# Single changes to a minibinder against a Clan AA aspartic protease

The target is a Clan AA aspartic protease from Thermoprotei.

Target sequence: MGLRVKVKICYNNKCVEENALLNTGFETDEPVVSLPVRLAENLGLNILSSVEFEDPGFTKGTAYFGDYVMLEVSLNNESRGIKAKALITPGEEEAIVSDKCIEELGLVLDLRKGKVWFT

Starting binder sequence: SQNMTREDMIRVTRIAMKSVEGGGSQGAVRLRVRFRGKDYDIEYSAQMKREHGQAAVEETLSKFRKLLKALLQ

Predicted starting complex, target first:
Amino acid sequence: MGLRVKVKICYNNKCVEENALLNTGFETDEPVVSLPVRLAENLGLNILSSVEFEDPGFTKGTAYFGDYVMLEVSLNNESRGIKAKALITPGEEEAIVSDKCIEELGLVLDLRKGKVWFT
Amino acid sequence: SQNMTREDMIRVTRIAMKSVEGGGSQGAVRLRVRFRGKDYDIEYSAQMKREHGQAAVEETLSKFRKLLKALLQ
């Protein structure tokens, strides 16, 4: 349910590889990647600030901004990487890529065919 | 209040403790957790460090350790 791509996320000398959800509805002022807490722990991220948010259905929650990470997307033997701000989101089970990340990586999403490629 | 698993509560507590202990955070962290009917609300900020020095760090870590102990039982 949604388009996913293989990503490599690195912080300092630690990297993880995951399938990440491309979410154009995750609108941000700068590139942001939302991470499950387990990935943030594996990467050794620090919490730099806390943010409160309101989910659909008017439930409030807390997430945590961490350090910048390298977010690399690999498609068809090509890869592109950007710096993205990590958002640590308890309760999430997968990495989620913001609209600004999609834009800066030059990703084209074809929802009809379920395909993603680079511009 | 989020629907956090106990495992996630443990992980976020460890990350928060590391961030406070390492002195690398110049910002703030606030952790709100409800576990077995008890509310935990632990806050740390750069302002607290400036006003109270290392004592603020040690007091904050003590609160996190109590929460972590409860989570691991």

All structures here are computed models of target and binder, and all outcomes are predictions rather than measurements.

1. Should I15W be made in the starting binder, our first parent, predicted recognition of the target deteriorates sharply. In the binder's first helix, I15 rests against target A40, E41 and I47. With tryptophan there, the model cannot place the binder reliably, perhaps because the double ring is too bulky for that space.

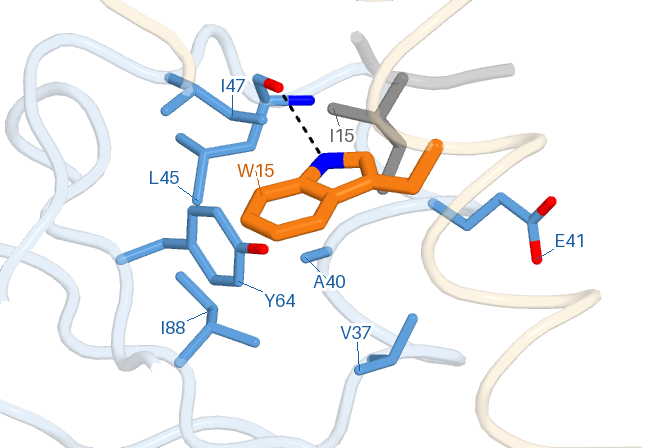
I15W, with the old side chain in gray, the new one in orange and target residues, including A40, E41 and I47, in blue. Each close-up shows one of several predicted models, with close polar atoms joined by dashes; the discussion ignores those that don't recur across predictions.

2. With the parent as the baseline, R11W greatly lowers predicted affinity. On the same helix, R11 lies against target V37, R38 and E41 and forms a salt bridge with E41. The variant has no dependable bound arrangement. Tryptophan offers plenty of surface, but probably cannot replace arginine's positive charge and flexible reach.

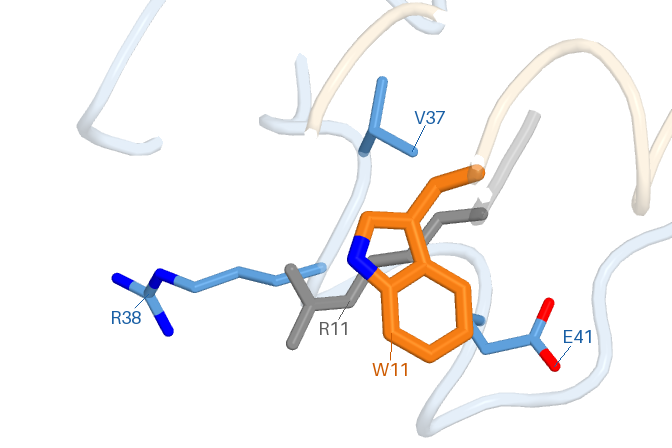
R11W beside target V37, R38 and E41.

3. If you make S19N, predicted binding drops steeply. The binder's S19, further along the helix, hydrogen-bonds to the backbone of target I47. Asparagine can also form hydrogen bonds, yet no convincing complex emerges, which suggests that the size and geometry of the polar group matter.

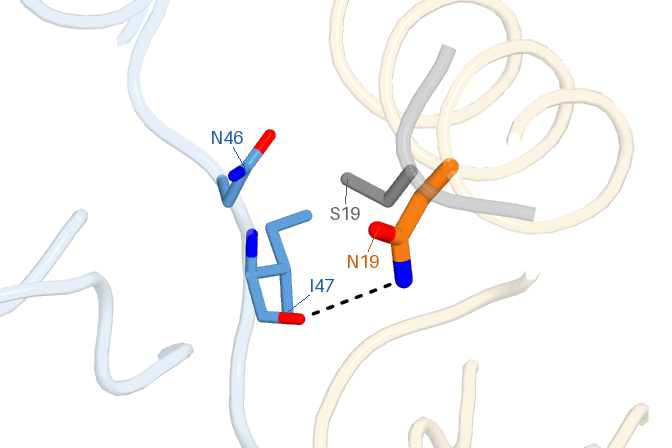
S19N beside target N46 and I47.

4. Should S19I be made, recognition is predicted to be far poorer. Isoleucine has no hydroxyl to offer the backbone of target I47, and the binder's placement becomes uncertain. Its branched side chain may also crowd a spot that suits serine.

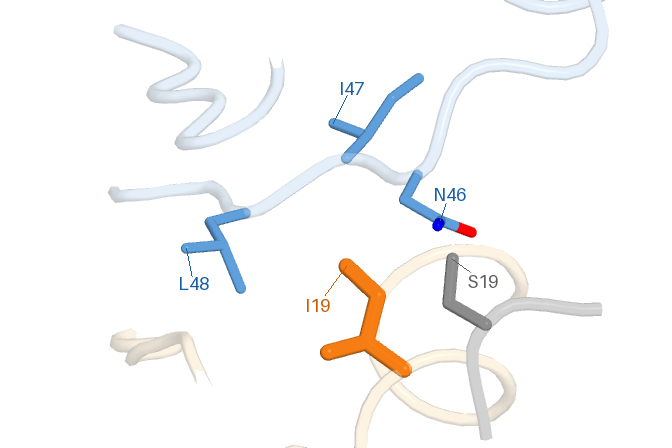
S19I with target N46, I47 and L48.

5. Relative to the parent, R32K keeps predicted affinity near baseline. R32, on the binder's first strand, forms a salt bridge with target E52, and lysine preserves it. Either positive side chain appears to serve, and without a clear gain the parent keeps arginine.

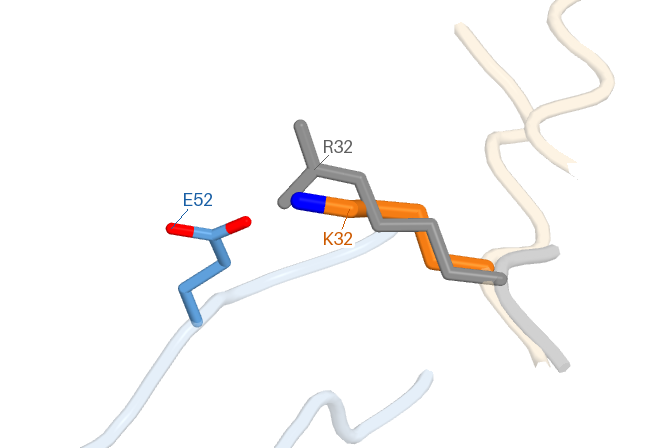
R32K beside target E52.

6. If you make D8L, modelled binding goes down a long way. D8, early in the binder's first helix, contacts target V37 and hydrogen-bonds to the backbone of target G91. Leucine might suit the valine, but its side chain cannot make a polar contact, which may be why the model finds no trustworthy fit.

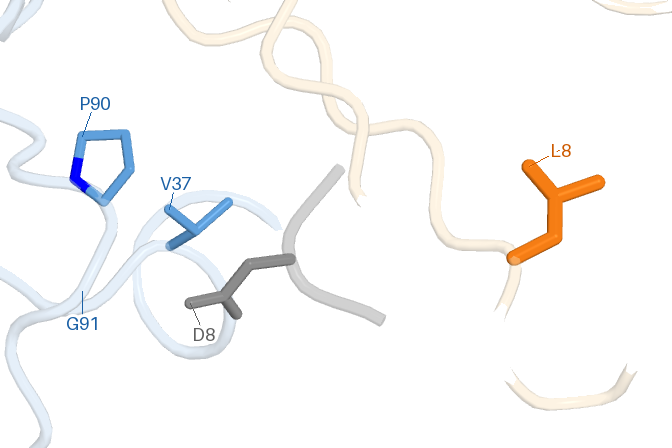
D8L laid onto the parent's pose, with target V37, P90 and G91.

7. Should M4R be made, predicted recognition deteriorates. In the binder's opening loop, M4 leans on target P90, whereas arginine lies against target E93 and forms a salt bridge with it. The new charge pair apparently does not repay the lost nonpolar contact, so methionine stays.

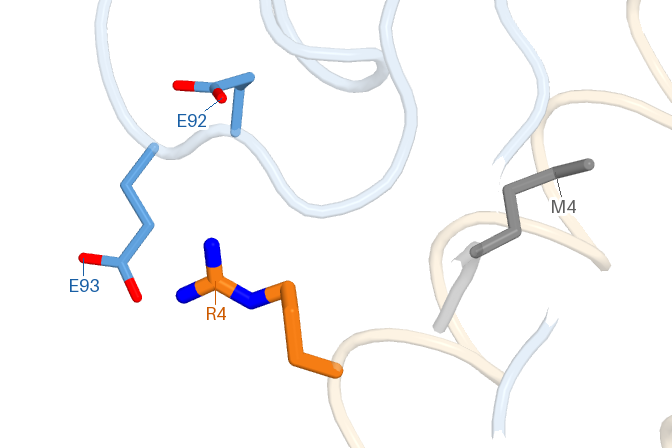
M4R near target E92 and E93, with the parent laid onto the variant's pose.

8. Against the parent, D8N lowers predicted affinity substantially. Asparagine gives up the contacts with target V37 and G91 and bonds to the backbone of target P90 instead. The binder shifts, and its K18 loses a hydrogen bond to the backbone of target G44. Since asparagine is close to aspartate in size, charge or hydrogen-bonding pattern is the likely difference.

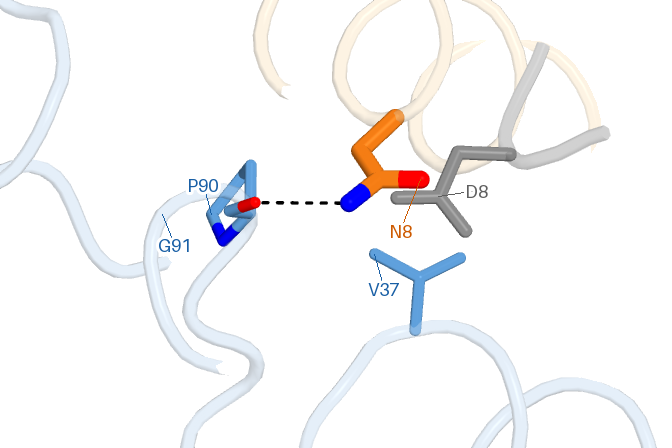
D8N with target V37, P90 and G91.

9. If you make R14H, predicted binding falls sharply. R14, in the binder's first helix, only grazes target E41, yet the histidine variant cannot be placed with confidence. Losing a positive charge near that glutamate may matter, but so light a contact does not explain so large an effect.

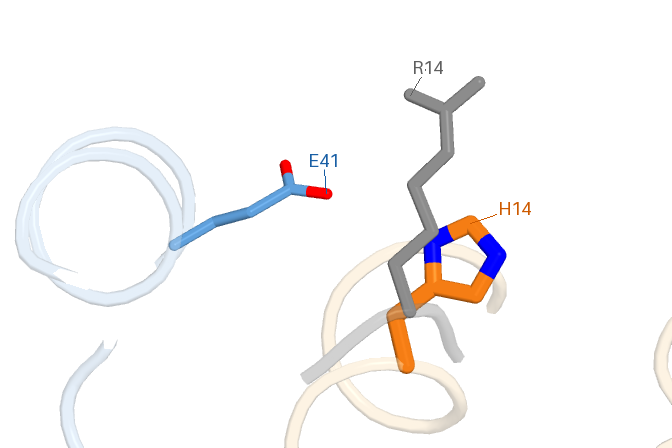
R14H beside target E41.

10. Should S19Y be made, modelled recognition deteriorates severely. Serine's hydrogen bond to the backbone of target I47 gives way to a poorly defined complex. Tyrosine retains a hydroxyl, but carries it at the far end of a large ring, presumably too far out to do the same job.

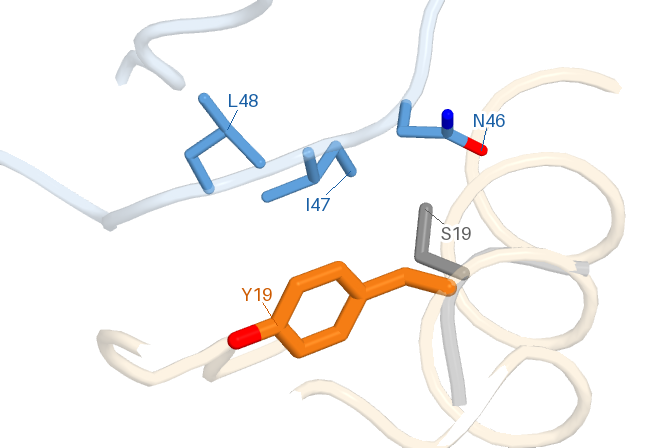
S19Y laid onto the parent's pose, with target N46, I47 and L48.

11. With the parent as the baseline, D8V greatly reduces expected affinity. Where aspartate meets target V37 and G91, valine yields no reliable interface. Like leucine and asparagine, it removes the carboxylate, so that group seems to be what this position needs.

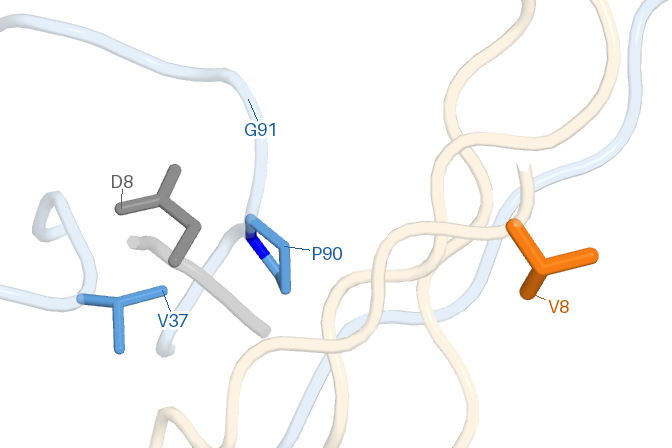
D8V laid onto the parent's pose, with target V37, P90 and G91.

12. If you make S19Q, predicted binding goes down heavily. Glutamine puts a long amide in place of the hydroxyl that reaches the backbone of target I47, and the binding arrangement is left unresolved. Asparagine, isoleucine, tyrosine and glutamine are all larger than serine, making limited room a plausible shared explanation.

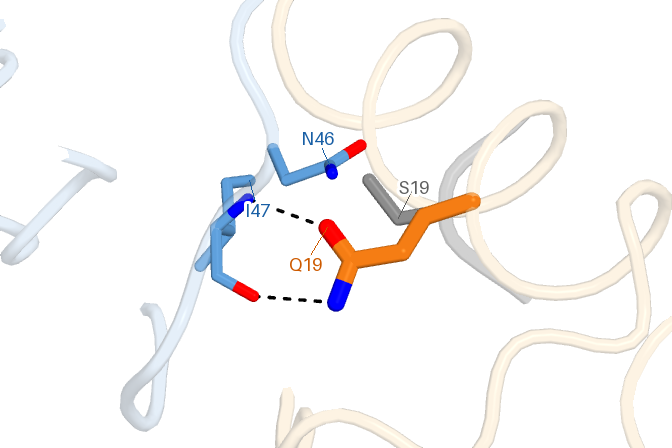
S19Q beside target N46 and I47.

13. Should N3V be made, recognition is expected to worsen. This position in the binder's opening loop only brushes target G91, whether it holds asparagine or valine. The contacts do not account for the decline, and the change is dropped.

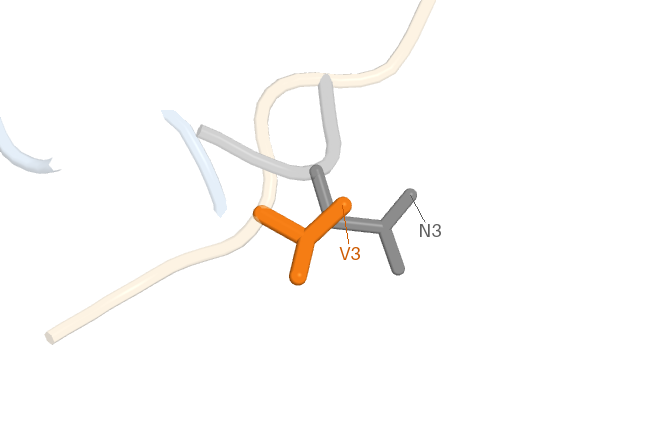
N3V, with no target residue close enough to be drawn.

14. Compared with the parent, N3E leaves predicted affinity about level. Glutamate has the same marginal contact with target G91. Elsewhere, binder A28 gains a backbone-to-backbone hydrogen bond with target S50, to no evident benefit. The starting binder remains the parent.

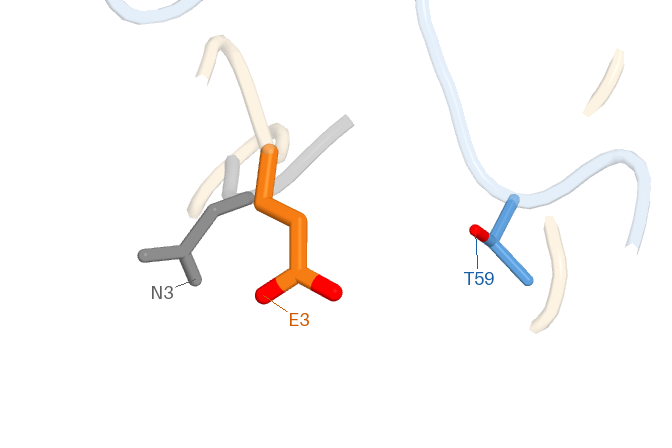
N3E with target T59.

15. If you make A16L, predicted binding goes up greatly. Alanine, in the binder's first helix, scarcely reaches target I47, while leucine packs against it, probably filling spare hydrophobic space. Binder G27 and A28 gain backbone pairings with target L48 and S50, respectively, and binder Q2 bonds to the backbone of target P90. The gain comes despite binder D8 losing its bond to target G91 and binder V29 its packing against target I47. This variant becomes the parent.

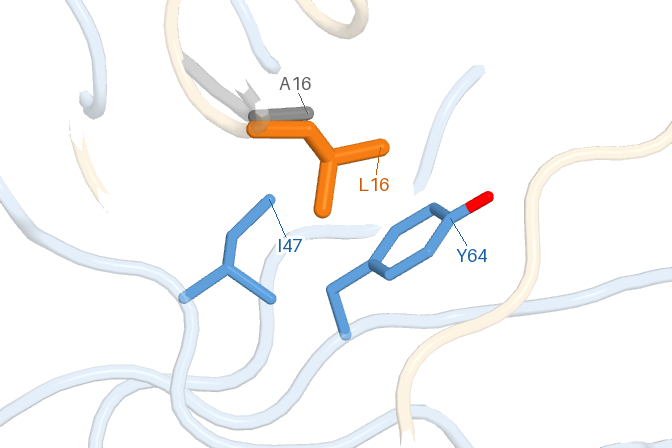
A16L with target I47 and Y64.

16. Should L31M be added to the new parent, predicted recognition continues essentially unaltered. On the binder's first strand, both side chains merely skim target Y64. Binder S19 gains contact with target N46, while the backbones of binder A28 and R30 lose hydrogen bonds to target S50 and Y64, respectively. The change is not kept.

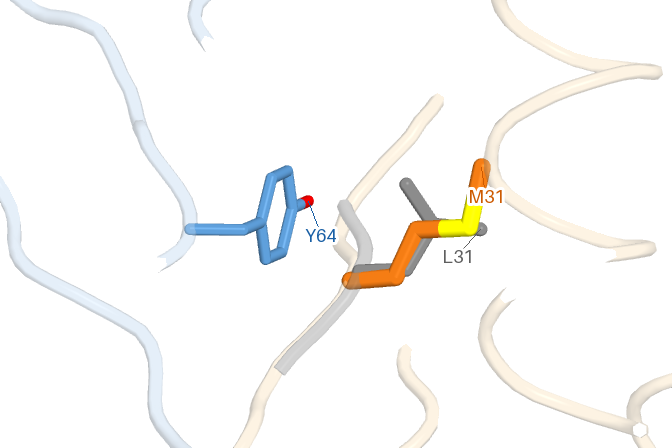
L31M beside target Y64.

17. With the A16L parent as the baseline, L31I holds computed affinity roughly steady. Isoleucine also hardly meets target Y64. Other contacts reshuffle: for example, binder D8 regains its bond to target G91 while binder Q2 loses its bond to target P90. Position 31 seems tolerant of similarly sized hydrophobic residues, and leucine stays.

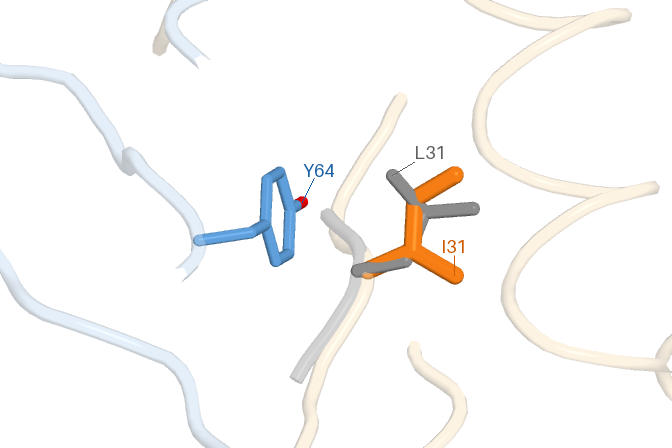
L31I beside target Y64.

18. If you make S25V, predicted binding goes up. S25, in a binder loop, hydrogen-bonds to the backbone of target L48, whereas valine only lightly touches target I47 and L48. However, the neighbouring binder Q26 now packs against L48 and pairs with its backbone, although binder A28 loses a hydrogen bond to target S50. Valine may therefore help indirectly, by favoring a loop shape that follows the target strand. A16L/S25V becomes the parent.

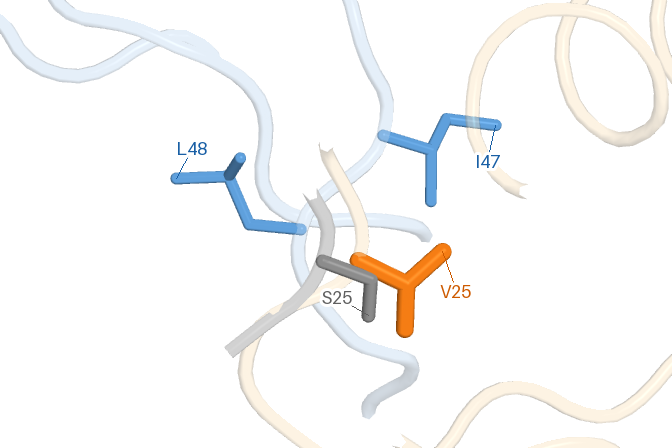
S25V with target I47 and L48.

19. Should I15F be made in this parent, predicted recognition deteriorates greatly. Phenylalanine keeps the contacts with target A40, E41 and I47 and adds target V37, L45 and I88. Despite these and some gains elsewhere, binder D8 loses its packing against target V37, and binder R11 against target R38 and E41. The larger ring may disturb how the helix sits, consistent with the tryptophan result, and isoleucine stays.

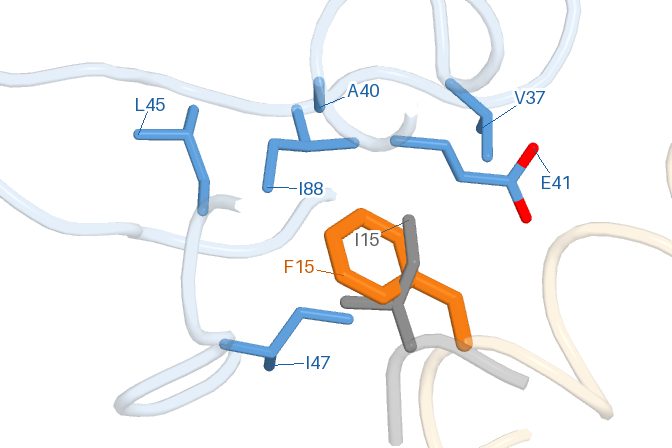
I15F among target V37, A40, E41, L45, I47 and I88.

The best design overall is A16L/S25V. It has a confidently modelled interface and is predicted to bind far better than the starting binder.

Final binder sequence: SQNMTREDMIRVTRILMKSVEGGGVQGAVRLRVRFRGKDYDIEYSAQMKREHGQAAVEETLSKFRKLLKALLQ

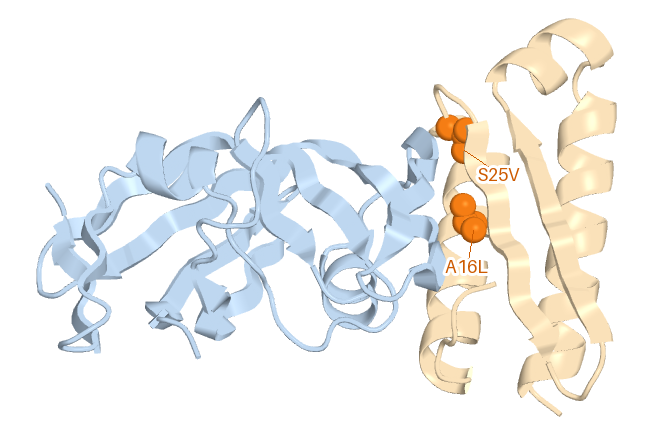
The final complex, with the target in pale blue, the binder in pale orange and the A16L/S25V side chains as orange spheres.

For this target, the predictions favor a binder helix with closely fitted aliphatic side chains: I15 against target A40, E41 and I47, and L16 against I47. Around these, they favor aspartate at binder position 8 near target V37 and G91, arginines at 11 and 14 to pair with target E41, and a small serine at 19 to reach the target backbone at I47.

Beside the helix, the favored design pairs the backbone of binder Q26, G27 and A28 with the target strand at L48 and S50, apparently helped by valine at 25, and keeps binder M4 against target P90. There is some freedom on the binder's strand, where position 31 accepts leucine, methionine or isoleucine, and 32 accepts arginine or lysine.

The predictions argue against aromatic rings at binder positions 11 and 15, larger side chains at 19, neutral replacements at 8, histidine at 14, arginine at 4 and valine at 3. Added hydrophobic bulk looks useful where a small side chain falls short of the target, as at 16, and costly where the fit is already close, as at 15.